# Fitting a nanobody to a nucleotidyl transferase domain

How can a binder cover an oily patch when charged groups lie all around it? That is the problem at this site on a polymerase nucleotidyl transferase domain-containing protein from Burkholderiaceae. Helical leucines and an isoleucine sit near a short strand and several acidic and basic side chains. Burying the hydrocarbon is generally favorable, while burying a charge without a partner is costly.

Target sequence: MRPSEALARHRVEVLRILDAAGVQSVRVFGSVARGEDTEESDLDLWIDAPPGFTLLDLGRLIADLKELLGVPVDIGTGFRTQRIADDVARDAKPLRVWLASMADGEGNAT

Starting nanobody: DVQLVESGGGLVQPGGSLRLSCAASESISHIFLMAWYRQGPGEQRELVAVINIYGETDYADSVKGRFTISRDNAKNMVYLLMSNLRPEDTAVYYCNRIGYEPWGQGTQVTVSS

Modelled complex:
Amino acid sequence: MRPSEALARHRVEVLRILDAAGVQSVRVFGSVARGEDTEESDLDLWIDAPPGFTLLDLGRLIADLKELLGVPVDIGTGFRTQRIADDVARDAKPLRVWLASMADGEGNAT
Amino acid sequence: DVQLVESGGGLVQPGGSLRLSCAASESISHIFLMAWYRQGPGEQRELVAVINIYGETDYADSVKGRFTISRDNAKNMVYLLMSNLRPEDTAVYYCNRIGYEPWGQGTQVTVSS
Repeated sequence: MRPSEALARHRVEVLRILDAAGVQSVRVFGSVARGEDTEESDLDLWIDAPPGFTLLDLGRLIADLKELLGVPVDIGTGFRTQRIADDVARDAKPLRVWLASMADGEGNAT
Repeated sequence: DVQLVESGGGLVQPGGSLRLSCAASESISHIFLMAWYRQGPGEQRELVAVINIYGETDYADSVKGRFTISRDNAKNMVYLLMSNLRPEDTAVYYCNRIGYEPWGQGTQVTVSS
């Protein structure tokens, strides 16, 4: 199953997991955001971590999403170096916007 | 698929040290979070140390102050320096990117007097 299909299928549960982790800003990027994902693709997410969010918390979040979605999940965050965050932000789409576009039909439509 | 090969385990006395190595078959320079896990007999695999792409680290409370994770992106290596080892650290140790299913064979660490 492609990461885009898994993400759309489990949208309610994905958002619940993110809310429970205290994550307020989540963006999808990479092949999913470009509409180019395959069954070999990872789900790439970028988050703004809340205060006190540890790397262990990040690891637990990744594991929970992998278990739910059944696809590899990678999550980046920009605590210290903006160069990587800026490159990601160029292509990234807010997850809630991306999910809304999938609910309305084709993935790139408003 | 990234293949990961763990090494450096062995038998050590309490208070001793070991350095574990994890060799990746592909570049890890853009993987955001790499980790060491361990699994004792009859237990589930547990996360003990993590390192992000920026070199920031975090540790489970049971190993904090005794274990040090590091990564060398140029060599595609992840390391775990374990110090002041205790019998409860006895386990098979695994390296992986977090959220990835394929596991290596692991490396056995045995701490006994």

The structures and binding effects described here come from computation, not from measurement. Residues are numbered sequentially along each chain, without an antibody numbering scheme. Every substitution is in the binder, and each variant is made from, and compared with, the best design so far.

At the start, binder Leu33 in CDR1, Leu47 in the framework, and Val50, Asn52 and Asp58 in CDR2 cover target Leu55, Leu56 and Leu58. In CDR3, Ile98 rests against target Gly59 and Ile62, flanked by the charged Arg97 and Glu101.

## CDR3 and the target's strand

After Tyr100→His, does predicted binding go down?

Result: No, it rises sharply. Tyr100 in CDR3 has no lasting contact with the target, whereas histidine settles against target Pro72. The neighboring binder Gly99 also gains a backbone-to-backbone hydrogen bond with target Val73. The smaller ring probably lets the loop lie closer to the strand. His100 is carried forward.

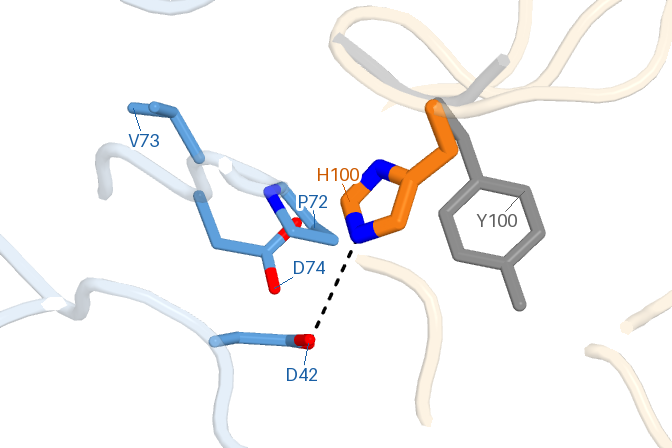
Tyr100→His near target Asp42, Pro72, Val73 and Asp74, with the old side chain gray, the new one orange and target residues blue. Dashes in these pictures mark polar contacts in a single prediction; the text goes by what most predictions agree on, which may be fewer bonds.

Is Val50→Leu/Glu56→Phe/His100→Tyr a predicted upgrade over the best design so far?

Result: No, it is a large downgrade, and no reliable binding pose emerges. The variant enlarges a CDR2 residue that touches target Leu55 and Leu56, removes Glu56's salt bridge to target Arg80, and undoes the helpful histidine. That reversal probably contributes, but the effects cannot be separated.

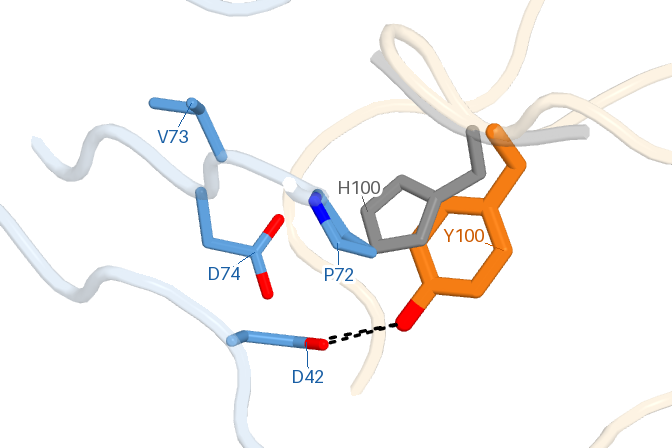
His100→Tyr beside target Asp42, Pro72, Val73 and Asp74.

What is the net effect of Arg97→Lys/His100→Ser on modelled binding?

Result: A large net loss. Arg97 forms salt bridges with target Asp42 and Asp74, and His100 leans on target Pro72. Neither replacement holds a stable contact. Lysine keeps the charge but lacks arginine's broad hydrogen-bonding tip, and serine offers little surface to a proline ring. Either could matter.

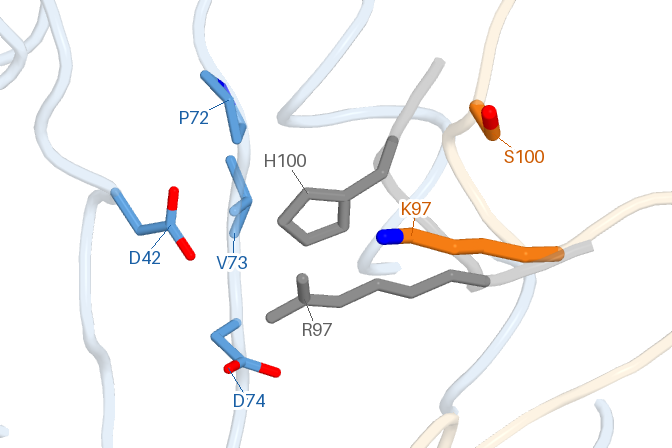
His100→Ser and Arg97→Lys with target Asp42, Pro72, Val73 and Asp74.

Which direction does computed binding move with Leu33→Ser/His100→Phe?

Result: Steeply downward, with no dependable placement of the binder. Serine removes the hydrocarbon that CDR1 lays against target Leu58. Phenylalanine keeps a ring at position 100, but a larger one without histidine's polar nitrogens. Both changes plausibly hurt.

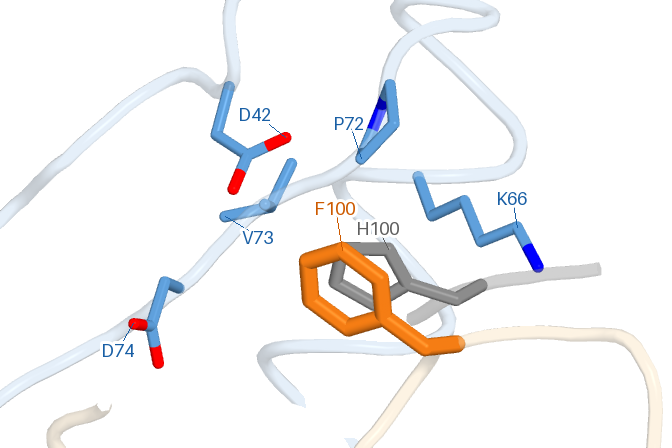
His100→Phe near target Asp42, Lys66, Pro72, Val73 and Asp74.

## The helical face and its charged border

Does Glu56→Phe/Tyr59→Arg/Arg97→His lower predicted binding?

Result: No, it stays about level, and the variant is set aside. Phe56 gives up the salt bridge to target Arg80 and only grazes target Leu55. His97 loses arginine's salt bridges and just brushes target Asp74. Binder position 59 remains marginal to target Leu56, while binder Leu33 gains contact with target Leu55.

These salt bridges therefore look dispensable, unless the new packing compensates. That shifts suspicion toward Ser100 in the earlier Arg97→Lys/His100→Ser variant.

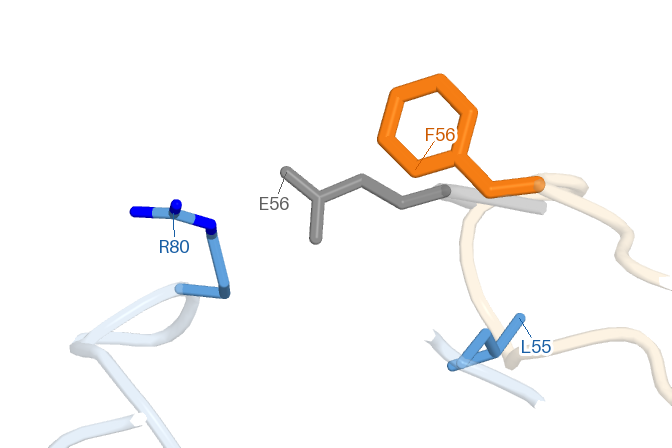
Glu56→Phe beside target Leu55 and Arg80.

Is Ile98→Val/Glu101→Asp an upgrade for modelled binding?

Result: Yes, it is. Each substitution shortens a CDR3 side chain by one carbon. Valine preserves the packing against target Gly59 and Ile62. Glu101, which bridged to target Lys66 in the starting design, hardly reaches it in the best design so far, and aspartate restores the pairing. A shorter, less flexible acid may hold that lysine better, though valine could share the credit. Both are carried forward.

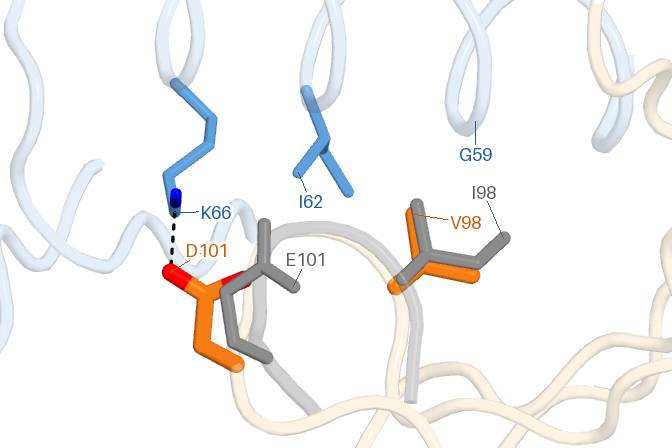
Ile98→Val and Glu101→Asp with target Gly59, Ile62 and Lys66.

What net effect is predicted for Phe32→Asp/Met34→Leu/Gly55→Asp?

Result: A net gain in binding. Phe32 in CDR1 only skims target Ile84, and Asp32 has no persistent contact. Binder positions 34 in CDR1 and 55 in CDR2 make no stable contact before or after. Binder Arg97 even loses its salt bridge to target Asp42. The contacts do not explain the gain, but all three substitutions are carried forward.

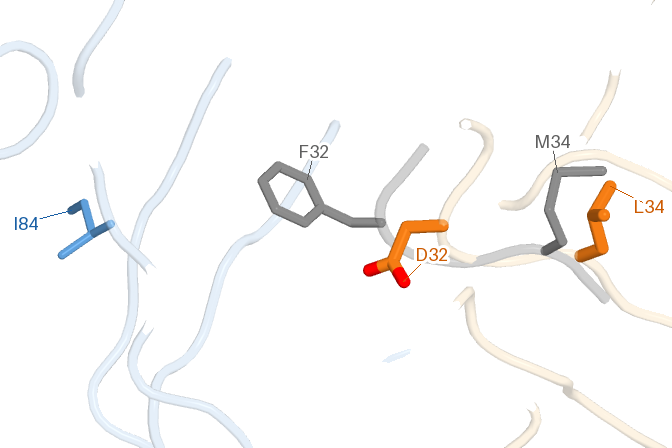
Phe32→Asp and Met34→Leu, with target Ile84.

Which way does modelled binding move with Leu33→Phe/Asp58→Phe/Val98→Phe?

Result: Far downward, and the binder finds no convincing pose. Leu33 covers target Leu55 and Leu58, while Val98 fits against target Gly59 and Ile62. Asp58 hydrogen-bonds to target Thr54 and to the backbone of target Leu55 and Leu56, bonds that a phenyl ring cannot make. The added bulk probably also crowds the helix, although no single substitution can be blamed.

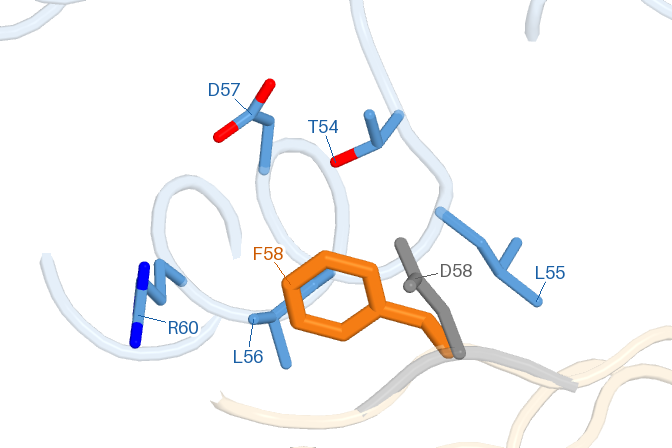
Asp58→Phe, laid onto the earlier design's pose, near target Thr54, Leu55, Leu56, Asp57 and Arg60.

## CDR2 and the strand-side contacts

After Tyr54→Val, is binding expected to fall?

Result: No, it holds about level. Tyr54 in CDR2 lies against a target loop at Thr81, while the smaller valine makes only glancing contact with target Arg80. The aromatic ring seems to add little at this edge. Tyrosine stays.

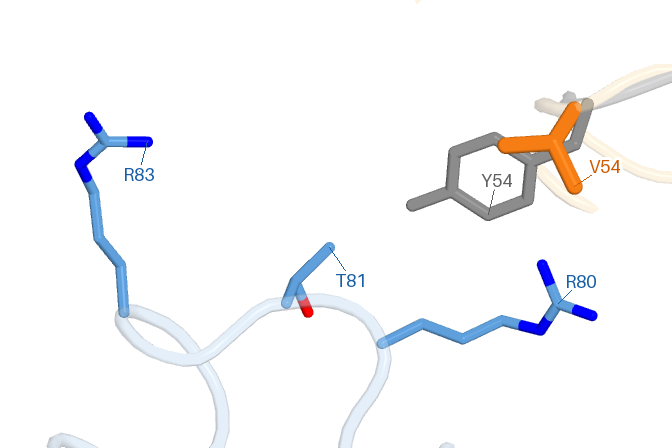
Tyr54→Val near target Arg80, Thr81 and Arg83.

Is Asp58→Ser a predicted upgrade?

Result: No, it is a sideways move. Serine loses the hydrogen bonds to target Thr54 and the Leu55 backbone. It keeps the one to the target Leu56 backbone and still nestles against both leucines. Backbone NH groups at the start of a helix need acceptors, and a small hydroxyl apparently serves about as well here as a carboxylate. Aspartate stays.

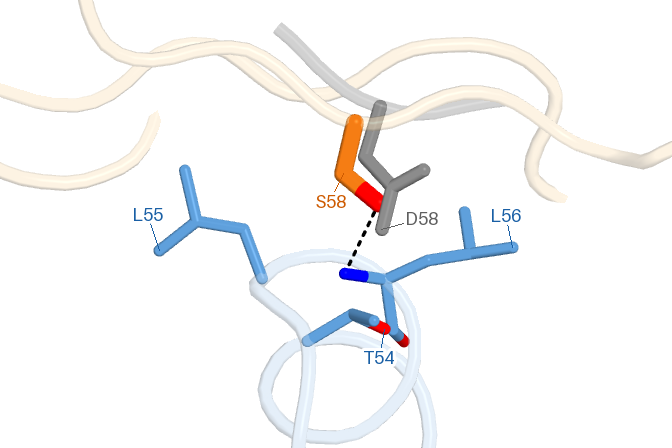
Asp58→Ser beside target Thr54, Leu55 and Leu56.

What is the net effect of His100→Arg on computed binding?

Result: A net loss. Arginine retains the contact with target Pro72 and adds salt bridges to target Asp42 and Asp74, so the contacts alone do not account for the decline. The cost of ordering a long side chain and stripping water from its charge may outweigh the new pairings. Histidine stays.

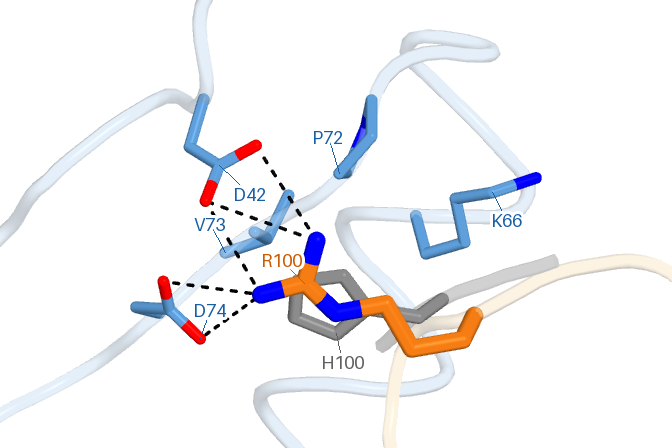
His100→Arg with target Asp42, Lys66, Pro72, Val73 and Asp74.

Which direction does predicted binding take with Asp58→Gly/Val98→Ile/Gly99→Ser?

Result: Sharply downward. Gly58 loses aspartate's hydrogen bonds and scarcely meets target Leu55 and Leu56. Ile98 packs on target Gly59 and Ile62 as valine does. Ser99 brushes target Ile62 and Lys66 but lacks glycine's backbone bond to target Val73, and binder His100 leaves target Pro72. The interface loosens at both the helix and the strand, and either could drive the loss.

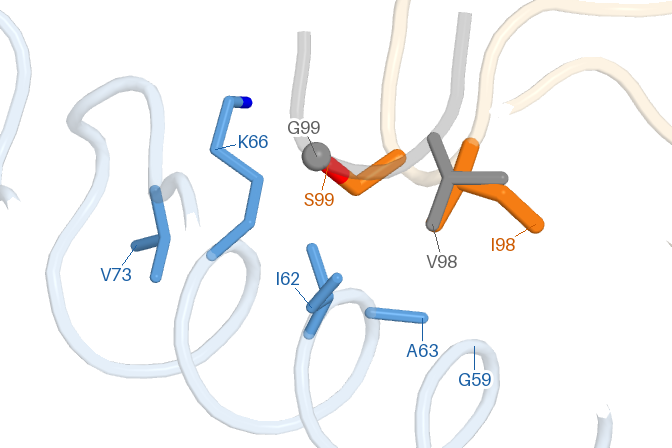
Gly99→Ser and Val98→Ile near target Gly59, Ile62, Ala63, Lys66 and Val73.

Does modelled binding drop after Tyr54→Asn/Thr57→Glu/Asp58→Leu?

Result: Yes, it drops a long way, and the binder shifts position. Asn54 keeps only a trace of the contact with target Thr81. Binder position 57 trades a faint touch on target Leu55 for equally faint ones on target Phe79 and Arg80. Leu58 packs against target Leu55 and Phe79 but forms none of aspartate's hydrogen bonds.

Binder Leu47 and Val50 both leave target Leu56, and Leu47 also leaves target Gly59. Binder Asp32, Leu33 and Leu47 find new contacts with target Gly76, Ile75 and Leu55, respectively, but these do not make up the loss. A polar residue at binder position 58 may help keep the interface aligned.

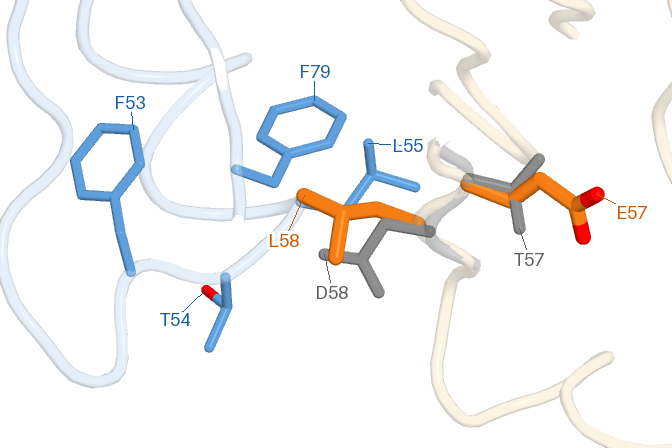
Asp58→Leu and Thr57→Glu, with the old binder laid onto the new pose, near target Phe53, Thr54, Leu55 and Phe79.

Is Glu56→Thr an upgrade in predicted binding?

Result: No, it is a sideways move. Glutamate lies along target Arg80 and pairs with its charge, whereas threonine rests against target Leu55. As with the level variant containing Phe56, this suggests that the salt bridge is replaceable. Glutamate stays.

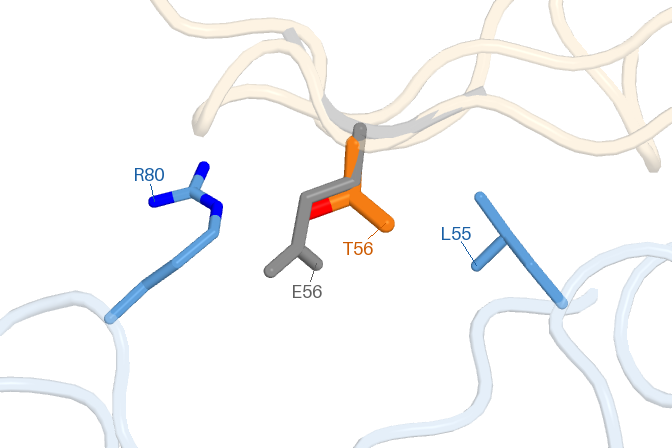
Glu56→Thr with target Leu55 and Arg80.

## The loop backbones and the rim

What net effect does Glu56→Leu/Asp58→Arg/Gly99→Arg have on modelled binding?

Result: A large net loss, with no trustworthy pose. Leu56 removes the apparently replaceable charge pair with target Arg80. Arg58 puts a long cation where aspartate accepts hydrogen bonds from the target backbone. Arg99 adds bulk where glycine bonds to target Val73. The arginines are the likelier causes, though neither is tested alone.

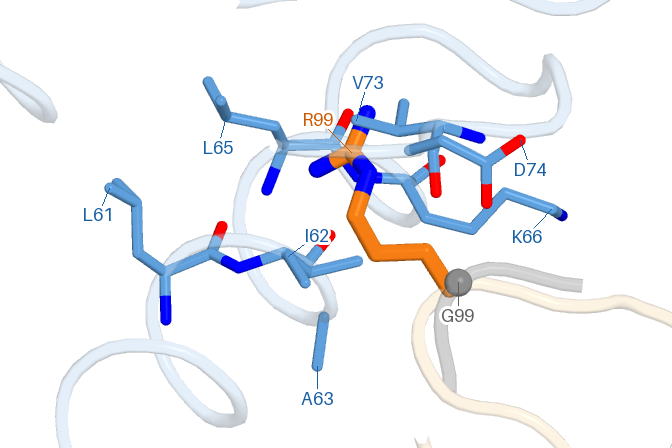
Gly99→Arg, laid onto the earlier design's pose, near target Ile62, Ala63, Lys66, Val73 and Asp74.

Which direction does computed binding move with Asn52→Met/Gly99→Leu?

Result: Far downward, and the complex cannot be placed reliably. Asn52 in CDR2 touches target Leu55, and methionine is longer and less polar. Leucine adds a branched side chain where Gly99 meets the target strand at Val73. This pair alone cannot show which change matters more.

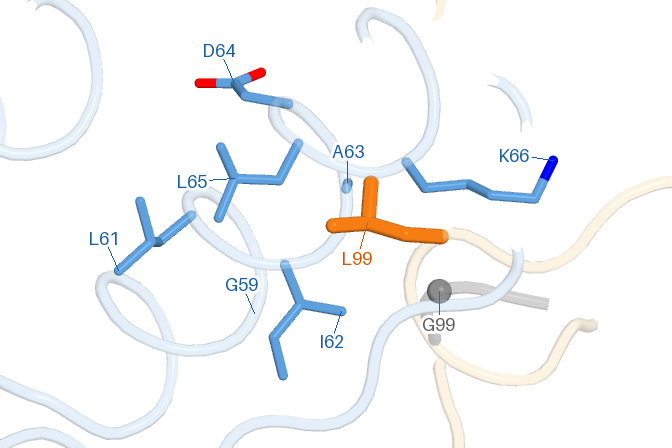
Gly99→Leu, laid onto the earlier design's pose, near target Gly59, Ile62, Ala63 and Lys66.

After Tyr54→Leu/Arg97→Leu, does predicted binding go down?

Result: Yes, it does. Tyr54's contact with target Thr81 disappears, as does Arg97's by now marginal contact with target Asp74. Neither leucine engages the target, and a new hydrogen bond from binder His100 to target Asp74 does not compensate. Both positions have tolerated other substitutions, so the lost contacts explain little. Leucines may simply suit these polar surroundings poorly.

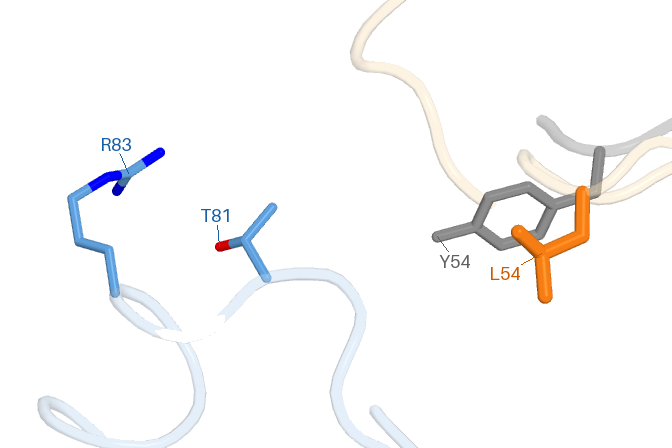
Tyr54→Leu near target Thr81 and Arg83.

Is Ser29→Ala an upgrade for computed binding?

Result: No, binding is about the same. Neither side chain at this CDR1 position holds a contact with the target, so removing the hydroxyl probably disturbs nothing at the interface. Serine stays.

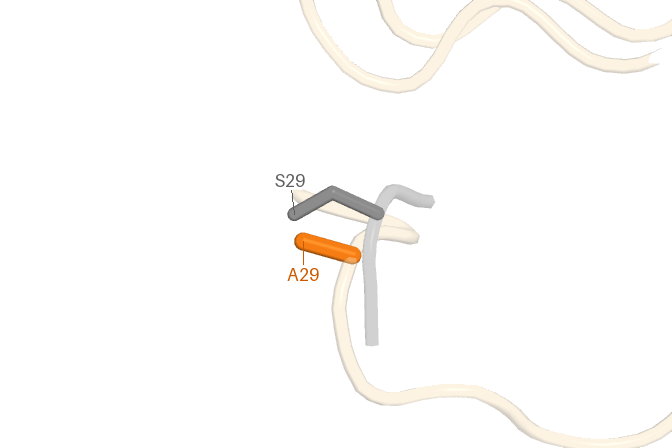
Ser29→Ala, with no target residue close enough to be drawn.

What is the predicted net effect of Gly99→Leu alone?

Result: A large net loss, with no credible pose. This substitution is enough by itself to account for the outcome of Asn52→Met/Gly99→Leu. Variants with serine or arginine here also fare badly, though they carry other changes. Glycine probably supplies the clearance or backbone shape that CDR3 needs to hydrogen-bond with target Val73.

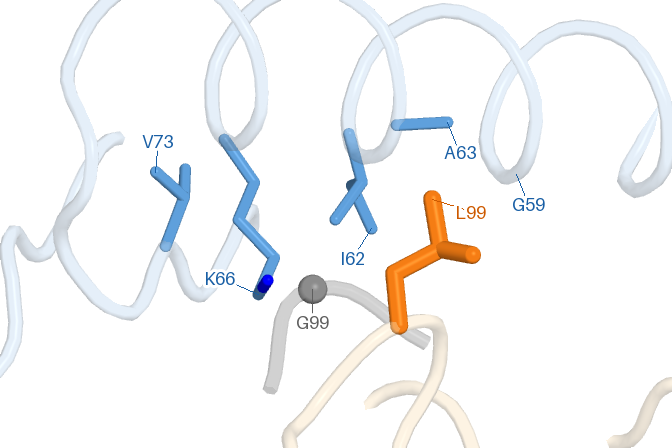
Gly99→Leu near target Gly59, Ile62, Ala63, Lys66 and Val73.

## What this target wants from a binder

The best design overall carries Phe32→Asp/Met34→Leu/Gly55→Asp/Ile98→Val/Tyr100→His/Glu101→Asp. It is predicted to bind far better than the starting nanobody, and its interface is modelled with confidence.

Final sequence: DVQLVESGGGLVQPGGSLRLSCAASESISHIDLLAWYRQGPGEQRELVAVINIYDETDYADSVKGRFTISRDNAKNMVYLLMSNLRPEDTAVYYCNRVGHDPWGQGTQVTVSS

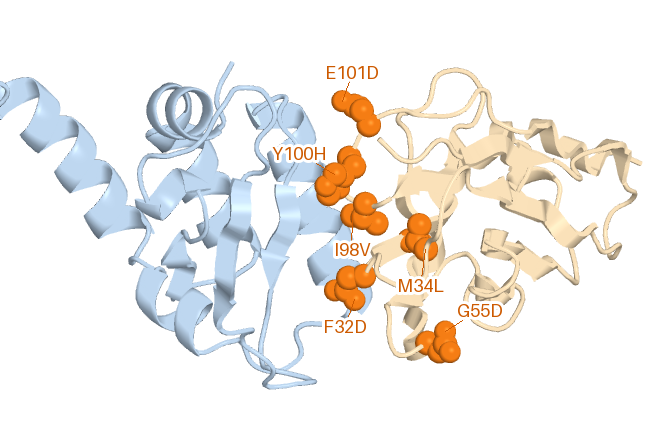
The whole final complex, with the target pale blue, the binder pale orange and side chains that differ from the start as orange spheres.

At the strand, the predictions favor binder Gly99 for its backbone bond to target Val73, and the compact, polar ring of His100 against target Pro72. Beside them, they favor the pairing of Val98, on target Gly59 and Ile62, with Asp101, opposite target Lys66.

Over the target's leucines, the favored designs keep the modest side chains of binder Leu33, Leu47, Val50 and Asn52, although none is tested alone. Binder position 58 appears to need a small hydrogen-bond acceptor, aspartate or serine, facing the backbone at the start of the helix.

The rim is more forgiving: Ala29, Val54 and Thr56 each leave predicted binding about level. Binder Asp32, Leu34 and Asp55 are favored as a group, for reasons the contacts do not reveal.

The predictions argue against any side chain at binder position 99, against replacing His100, and against combinations that put bulky rings on the helical face or remove the acceptor at position 58. They favor a close fit and satisfied backbone hydrogen bonds over extra salt bridges.